The starting design is a helical minibinder of 89 residues, set against the antitoxin component of an Xre family toxin-antitoxin system, or possibly one domain of it.

Target: MKTKFAVTVTNKQYLTPLDELRNFKDWLNTDNYVEIGKMLNVSANKANRLYNEEDLPDKNVLTRMRKLMEEVE

Starting binder: SRKMAELRKIAKDLIEKLRGKLPEEIRKALEQIVEQMKSAKSADESEELAALVLNVIHEATENGEIKEDEELDREYDEAEAKIQAVRDQ

Predicted starting complex, target first:
Amino acid sequence: MKTKFAVTVTNKQYLTPLDELRNFKDWLNTDNYVEIGKMLNVSANKANRLYNEEDLPDKNVLTRMRKLMEEVE
Amino acid sequence: SRKMAELRKIAKDLIEKLRGKLPEEIRKALEQIVEQMKSAKSADESEELAALVLNVIHEATENGEIKEDEELDREYDEAEAKIQAVRDQ
């Protein structure tokens, strides 16, 4: 698979939730689903499904991913 | 397909329900995404495009470009649930 969908509005680029998830996975230093679940405030099972791209992140997970990546920088 | 048409309708209906709350440039961009959904080649592509509509609204609300209110939150959550239900089919 390959095609990215993005849109730019008022000089801000918006990505799909799937692309945001992939960026978060590249940012991670762990593949421990319990640890990822604690980071995202979801269960380890949900973290597993997100990591394997079986589920798309909902708005709460998206917000948490953005905050985590922003805080470290 | 039936899923693709349903996903497009969910995204289109959300934009129409929020019409008065969306800045014009954001509304036009969202309508272009819904138009692009007519040419989607799979239910997966339609889902990604519908999810993009939601993420634009969500992120623009967090950035203060869209004023958050209870109706917007309710309509967003409803659309998100409908997309998940289509995904679960």
């Amino acid at each position: 698979m390959k095609t990215k969908f993005a849109v730019t509005v008022t000089n801000k680029q918006y990505l799909t939730p799937l692309d945001e998830l992939r960026n978060f996975k590249d940012w991670l230093n762990t593949d421990n689903y319990v640890e990822i679940g604690k980071m995202l405030n979801v269960s380890a099972n949900k973290a597993n499904r997100l990591y394997n791209e079986e589920d798309l992140p909902d708005k709460n997970v998206l917000t948490r991913m953005r905050k985590l990546m922003e805080e470290v920088e | 397909s039936r899923k693709m048409a349903e996903l497009r309708k969910i995204a289109k209906d959300l934009i129409e329900k929020l019409r008065g709350k969306l800045p014009e440039e954001i509304r036009k961009a969202l309508e272009q995404i819904v138009e692009q959904m007519k040419s989607a080649k799979s239910a997966d592509e339609s889902e990604e495009l519908a999810a993009l509509v939601l993420n634009v609204i969500h992120e623009a609300t967090e950035n203060g470009e869209i004023k958050e209110d209870e109706e917007l939150d309710r309509e967003y959550d409803e659309a998100e649930a409908k997309i998940q239900a289509v995904r679960d089919q």

Binder helix 3 supplies most of the interface. Its early part covers target F5 and the stretch from Y14 to P17, while its later, polar part meets target K59, T63 and R66. Helix 2 touches target V7 and T10, and helix 4 lies near target K59.

All structures and binding effects here are a model's predictions, not measurements. The baseline is the best design so far, and residues belong to the binder unless marked as the target's.

## Mutant 1: E47Q and H58E

The binder with E47Q and H58E is predicted to be a far weaker hit than the starting baseline. In helix 3, E47 rests on target L56, while H58 lies against target K59 and hydrogen-bonds to T63. The mutant has no reliable placement, so we cannot inspect its contacts or apportion blame.

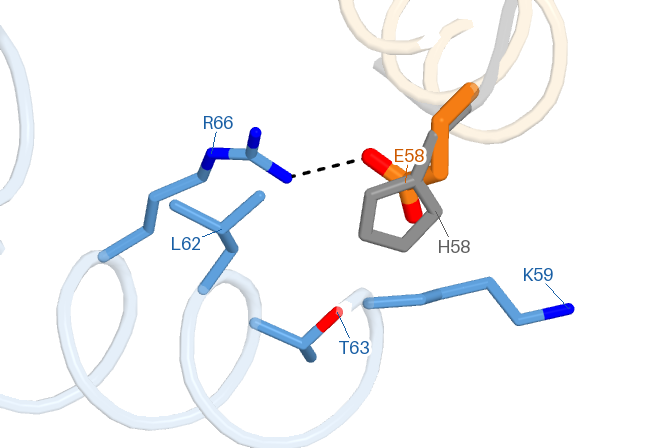
H58E beside target K59, L62, T63 and R66, with the old side chain gray, the new one orange and target residues blue. Throughout, dashed lines are the polar contacts of just the one model drawn; a bond that most other predictions lack is treated as absent in the text.

## Mutant 2: Q36K and E45Q

Binding-wise, the Q36K and E45Q variant is predicted to be impaired. K36 in helix 2 now leans on target F5, and Q45 keeps glutamate's contact with that ring. However, E48 leaves target F5 and L52 leaves target A6, so the new packing may come at the expense of the old.

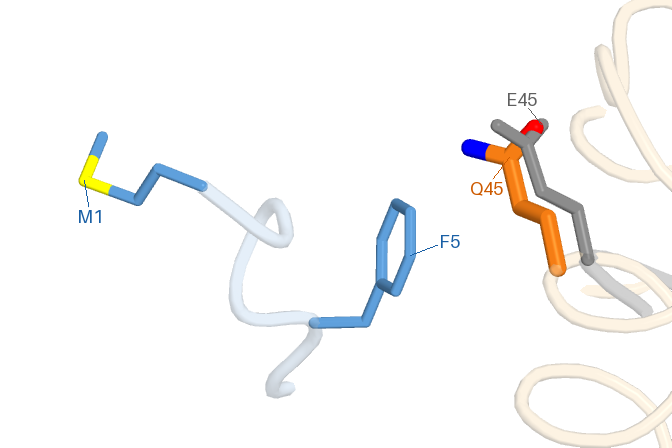
E45Q with target M1 and F5.

## Mutant 3: A51L and E59H

Our calculations indicate that A51L with E59H favors complex formation. L51 offers target P17 more nonpolar surface than alanine does. E59 forms salt bridges with target K12 and R66 but sits near the like-charged target E20. Histidine gives up the bridges, avoids that repulsion and still lies against target Y14 and R66. Either substitution could account for the gain, and both enter the baseline.

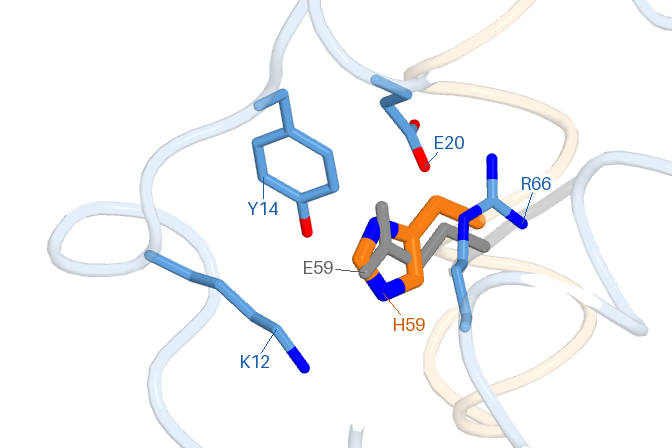
E59H among target K12, Y14, E20 and R66.

## Mutant 4: H58Y

H58Y leaves the predicted hold on the target far looser. H58 fits against target K59 and L62, with hydrogen bonds to the target's K59 backbone and T63. With tyrosine, no dependable complex emerges. The larger ring probably cannot reproduce histidine's fit and bonding geometry.

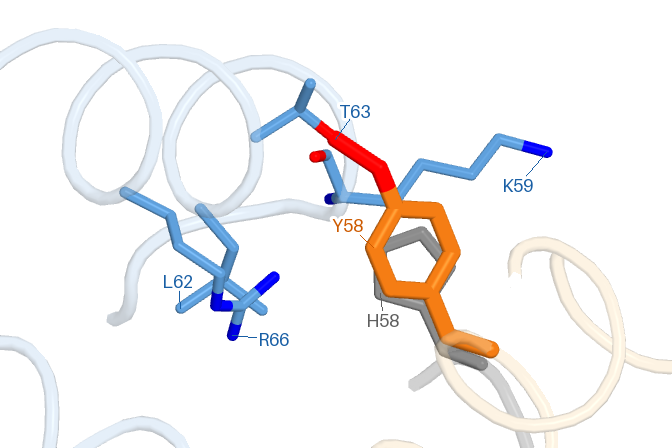
H58Y with target K59, L62, T63 and R66.

## Mutant 5: K9E

The binder with K9E is a stronger predicted hit and becomes the baseline. Neither side chain at this helix 1 position makes steady target contact. Elsewhere, A60 gains contact with target Y14 as L52 loses it, and H58 loses its backbone hydrogen bond. These shifts do not clearly explain the gain.

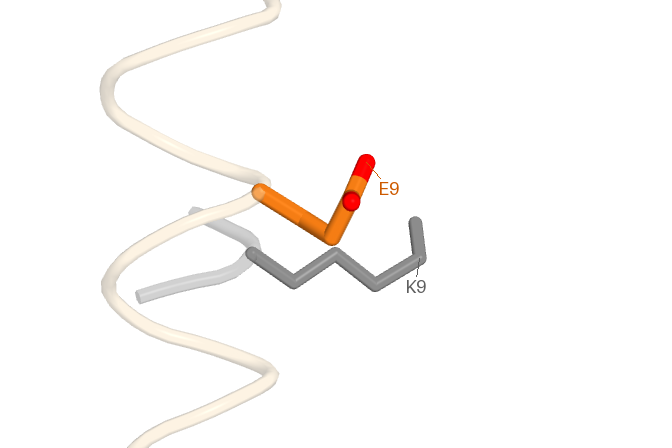
K9E, with no target residue close enough to draw.

## Mutant 6: R8Y

For R8Y, modelled binding is severely impaired. This neighboring position also lacks steady target contact, before and after. The shifts seen with K9E reverse, and E48 approaches the like-charged target D19. Any effect is presumably indirect, perhaps through the binder's fold.

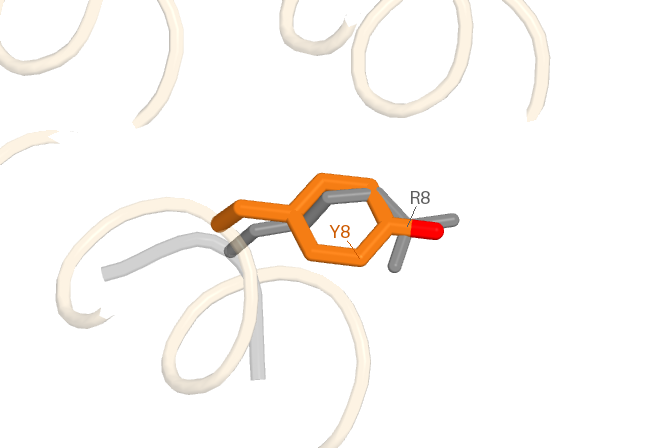
R8Y, with no target residue near enough to show.

## Mutant 7: L52S and N63Y

The calculations indicate that L52S with N63Y strongly disfavors the complex. L52 nestles among target F5, A6, L15 and T16, whereas N63 only grazes target K12 and Y14. The mutant cannot be placed with confidence. Losing leucine's nonpolar bulk is a plausible cause, though this pair does not isolate it.

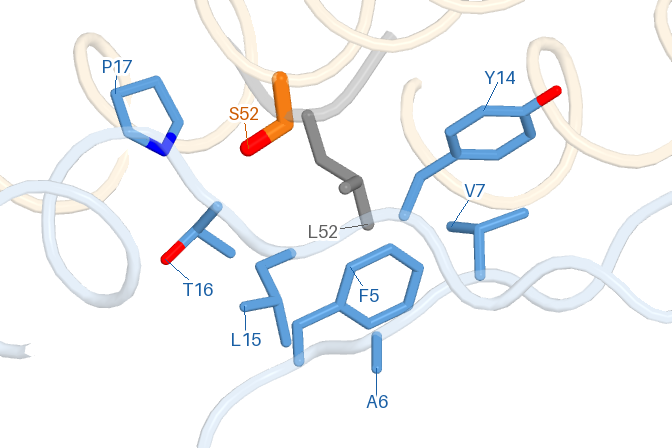
L52S amid target F5, A6, V7 and Y14 through P17.

## Mutant 8: E62R and R87K

E62R with R87K greatly loosens the expected grip. E62 in helix 3 hydrogen-bonds to target T63 and pairs with target R66. Arginine loses both interactions and brings positive charge near target K67, while N55 loses its bond to target R66. Position 87 in helix 4 merely brushes target L56 either way, making the charge reversal the likelier cause.

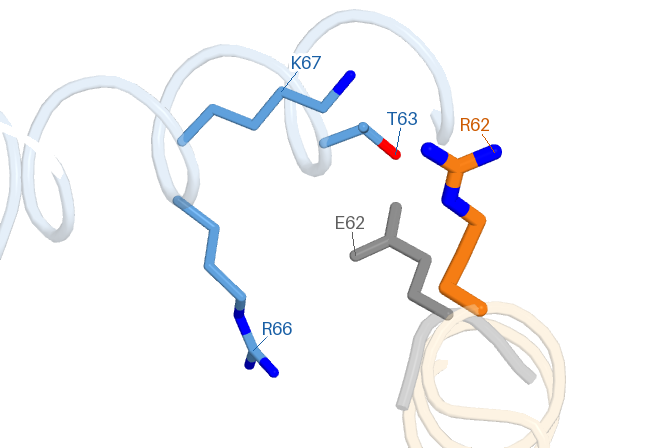
E62R facing target T63, R66 and K67.

## Mutant 9: E45R and E80Q

The binder with E45R and E80Q is predicted to be a weaker hit. R45 stays on target F5, and Q80 in helix 4 turns a glancing contact into hydrogen bonds with the backbone of target L56 and P57. Against that, E48 leaves target F5, L52 leaves target A6, and N55 stops bonding to target R66. New bonds at the edge apparently fail to repay these losses.

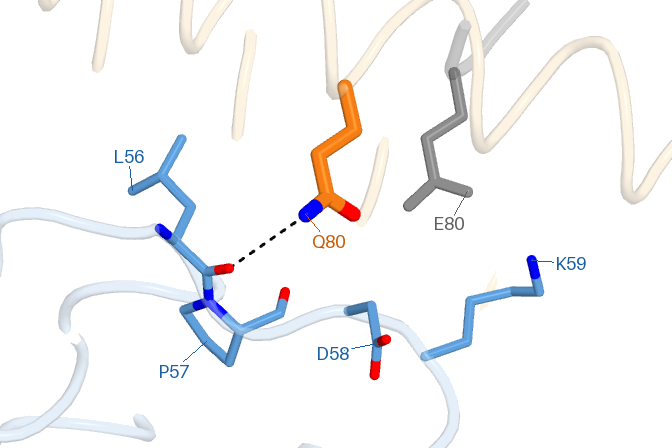
E80Q alongside target L56, P57, D58 and K59.

## Mutant 10: L52M

In computed binding, the L52M variant is heavily impaired. Methionine keeps leucine's partners and also reaches target V7. Meanwhile, I33 and Q36 move onto target F5 as E45 and E48 leave it. The longer, more flexible chain may reseat the binder, so extra contacts need not mean a better fit.

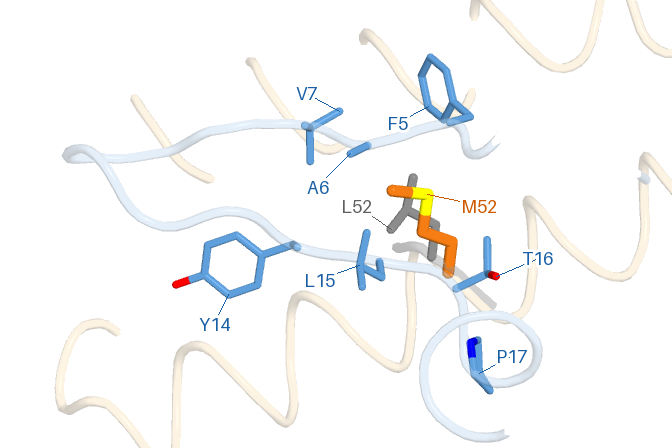
L52M with target F5, A6, V7 and Y14 through P17.

## Mutant 11: E62R and R87E

Our calculations indicate that E62R with R87E strongly disfavors association. R62 touches target T63 but again loses the hydrogen bond and salt bridge and sits near target K67. E87 makes no steady contact. A large loss with either charge at 87 strengthens the case against arginine at 62.

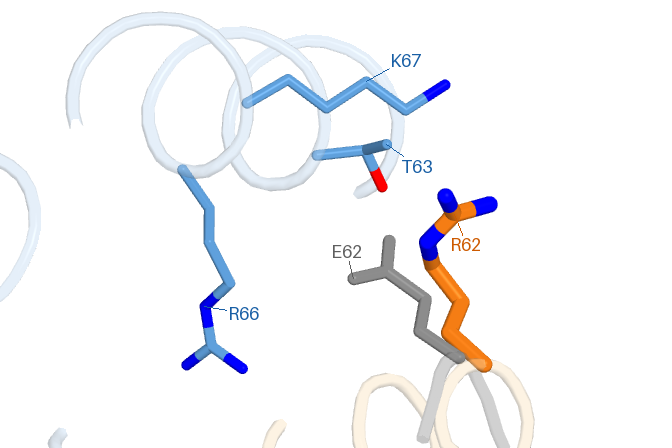
E62R near target T63, R66 and K67.

## Mutant 12: H59V and E62D

H59V with E62D leaves the modelled hold much looser. Valine retains target Y14 but no longer reaches target R66, and A60 comes off target Y14. D62 preserves the hydrogen bond and salt bridge but no longer packs against target T63. Both side chains are smaller, suggesting that reach matters as well as charge.

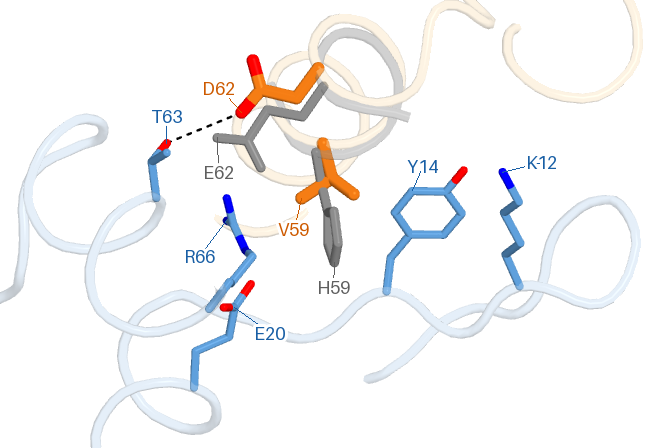
H59V and E62D with target K12, Y14, E20, T63 and R66.

## Mutant 13: I33G and H59D

The binder with I33G and H59D is a far weaker predicted hit. Glycine removes helix 2's contact with target V7 and may destabilize the helix. D59 keeps target Y14 and forms salt bridges with target K12 and R66, yet these do not rescue the pair.

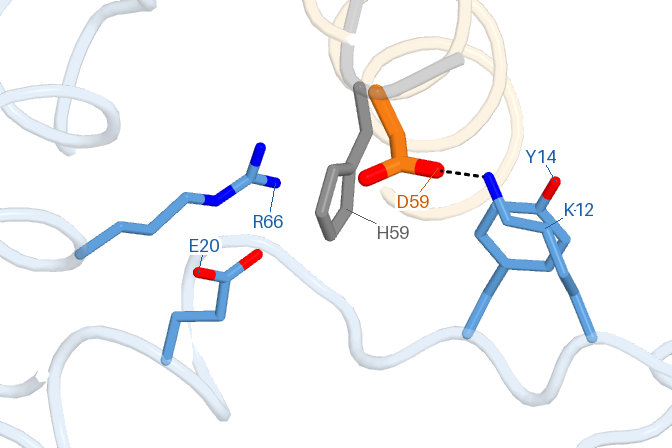
H59D among target K12, Y14, E20 and R66.

## Mutant 14: V56H and A60S

Predicted binding of the V56H and A60S variant is badly impaired. V56 and A60, a turn apart on helix 3, present compact nonpolar surfaces to target Y14. The mutant yields no trustworthy placement. Added bulk or polarity beside that ring may be responsible.

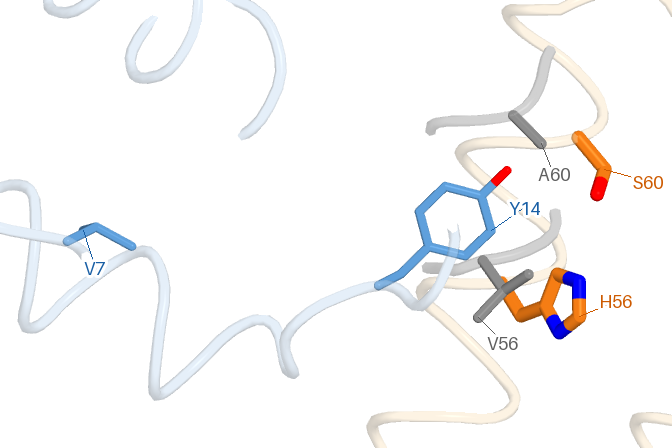
V56H and A60S with target V7 and Y14.

## Mutant 15: I26S and H59D

By our calculations, I26S with H59D strongly disfavors the complex. Serine abandons helix 2's isoleucine contact with target V9. D59 again bridges to target K12 and R66, this time near the like-charged target E20, and E45 and E48 leave target F5. Both H59D mutants also remove an isoleucine, so aspartate's own effect remains unknown.

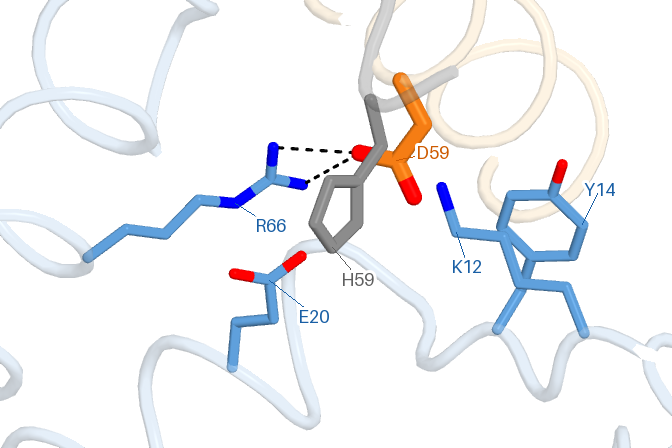
H59D beside target K12, Y14, E20 and R66.

## Mutant 16: S46A and I83R

S46A with I83R tightens the predicted hold, and both join the baseline. Neither position steadily touches the target, before or after, so contacts do not explain the result. Alanine may stabilize helix 3, and arginine may suit the surface of helix 4.

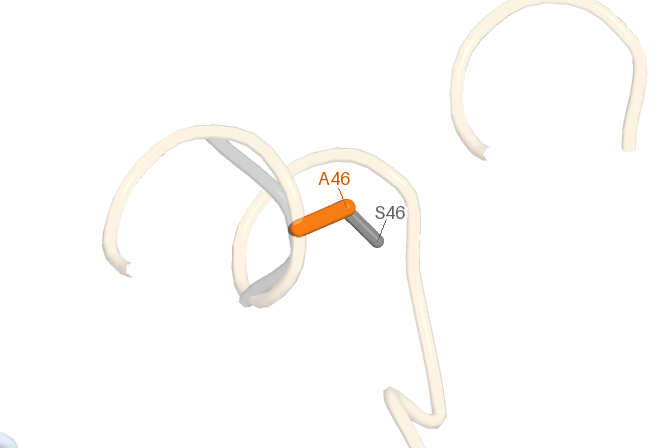
S46A, with no target residue close enough to draw.

## Mutant 17: E65Y

The binder with E65Y is predicted to be a comparable hit, and the baseline stands. E65, in the loop after helix 3, skims the target. Tyrosine lies against target T10 and K12 and hydrogen-bonds to the target's T10 backbone. This edge seems to accept a ring without rewarding it.

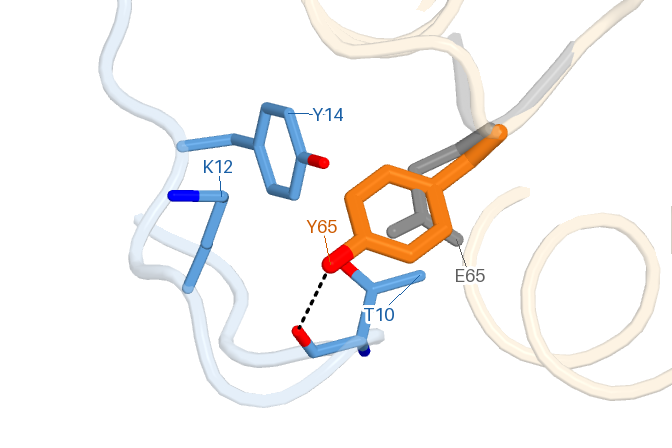
E65Y with target T10, K12 and Y14.

## Mutant 18: E45R and E48W

Binding-wise, the E45R and E48W variant is predicted to be greatly impaired. W48 keeps target F5 and adds target L18, but R45 now hardly reaches target F5 and L49 loses it. A29 also leaves target V9. The bulky ring may displace its neighbors, although arginine could contribute.

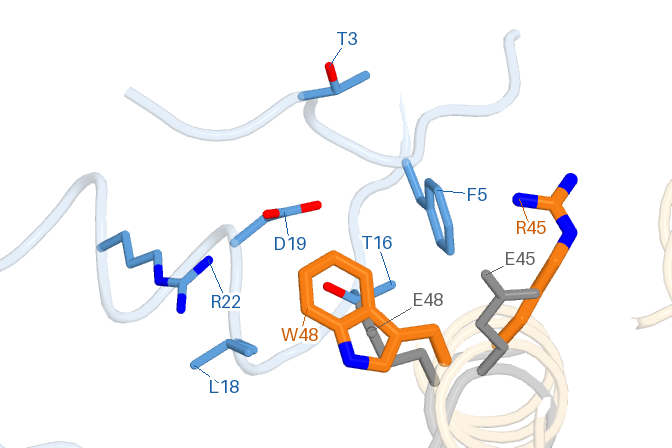
E48W and E45R near target F5, T16, L18 and D19.

## Mutant 19: L52I

Our calculations indicate that L52I strongly disfavors complex formation. Leucine's fit among target F5, A6, L15 and T16 gives way to no credible complex. Isoleucine is the same size but branches nearer the backbone. Together with the methionine result, this suggests a site that selects for shape.

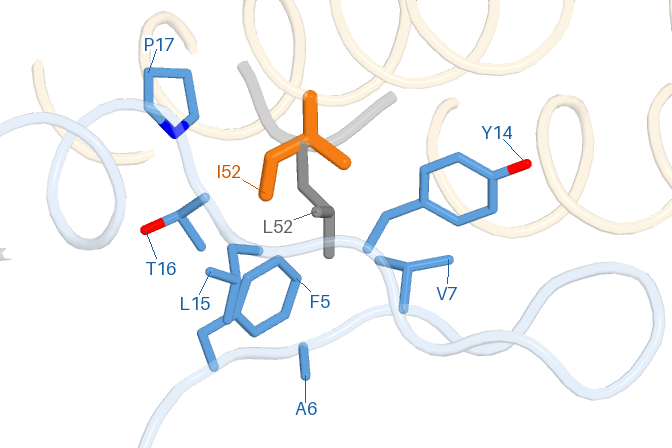
L52I amid target F5, A6, V7 and Y14 through P17.

## What the target wants

The best design carries K9E, S46A, A51L, E59H and I83R. It is predicted to bind far better than the start, with a confidently modelled interface.

Final binder: SRKMAELREIAKDLIEKLRGKLPEEIRKALEQIVEQMKSAKSADEAEELALLVLNVIHHATENGEIKEDEELDREYDEAEAKRQAVRDQ

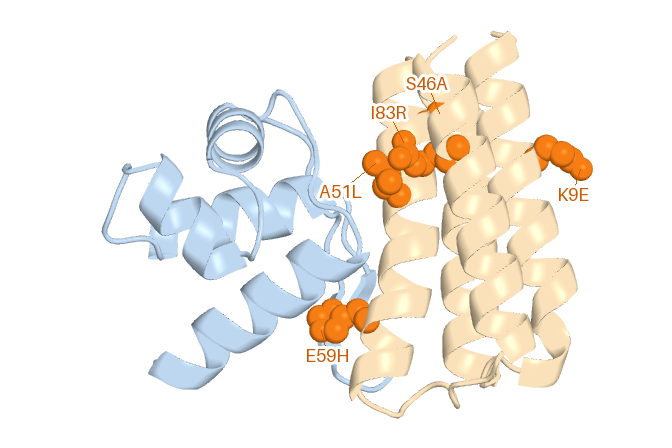
The final complex, with the target pale blue, the binder pale orange and side chains that differ from the start as orange spheres.

The predictions favor a closely fitted helix 3. Position 52 needs leucine, with E45, E48 and L49 around target F5 and L51 on target P17. Compact, nonpolar V56 and A60 cover target Y14, while I26, A29 and I33 in helix 2 cover target V9 and V7.

On the polar side, they favor histidine at 58 and 59 and glutamate at 62, facing target K59, T63 and R66. N55 hydrogen-bonds to the target's L15 backbone, E20 and R66, and Y76 and D77 meet target K59, though these three binder positions remain untested.

The predictions argue against reshaping L52, enlarging H58 or placing positive charge at 62 and, less certainly, against crowding target F5 or Y14 or trimming helix 2's isoleucines. Positions away from the interface can shift predicted binding in either direction, and added contacts alone are a poor guide to improvement.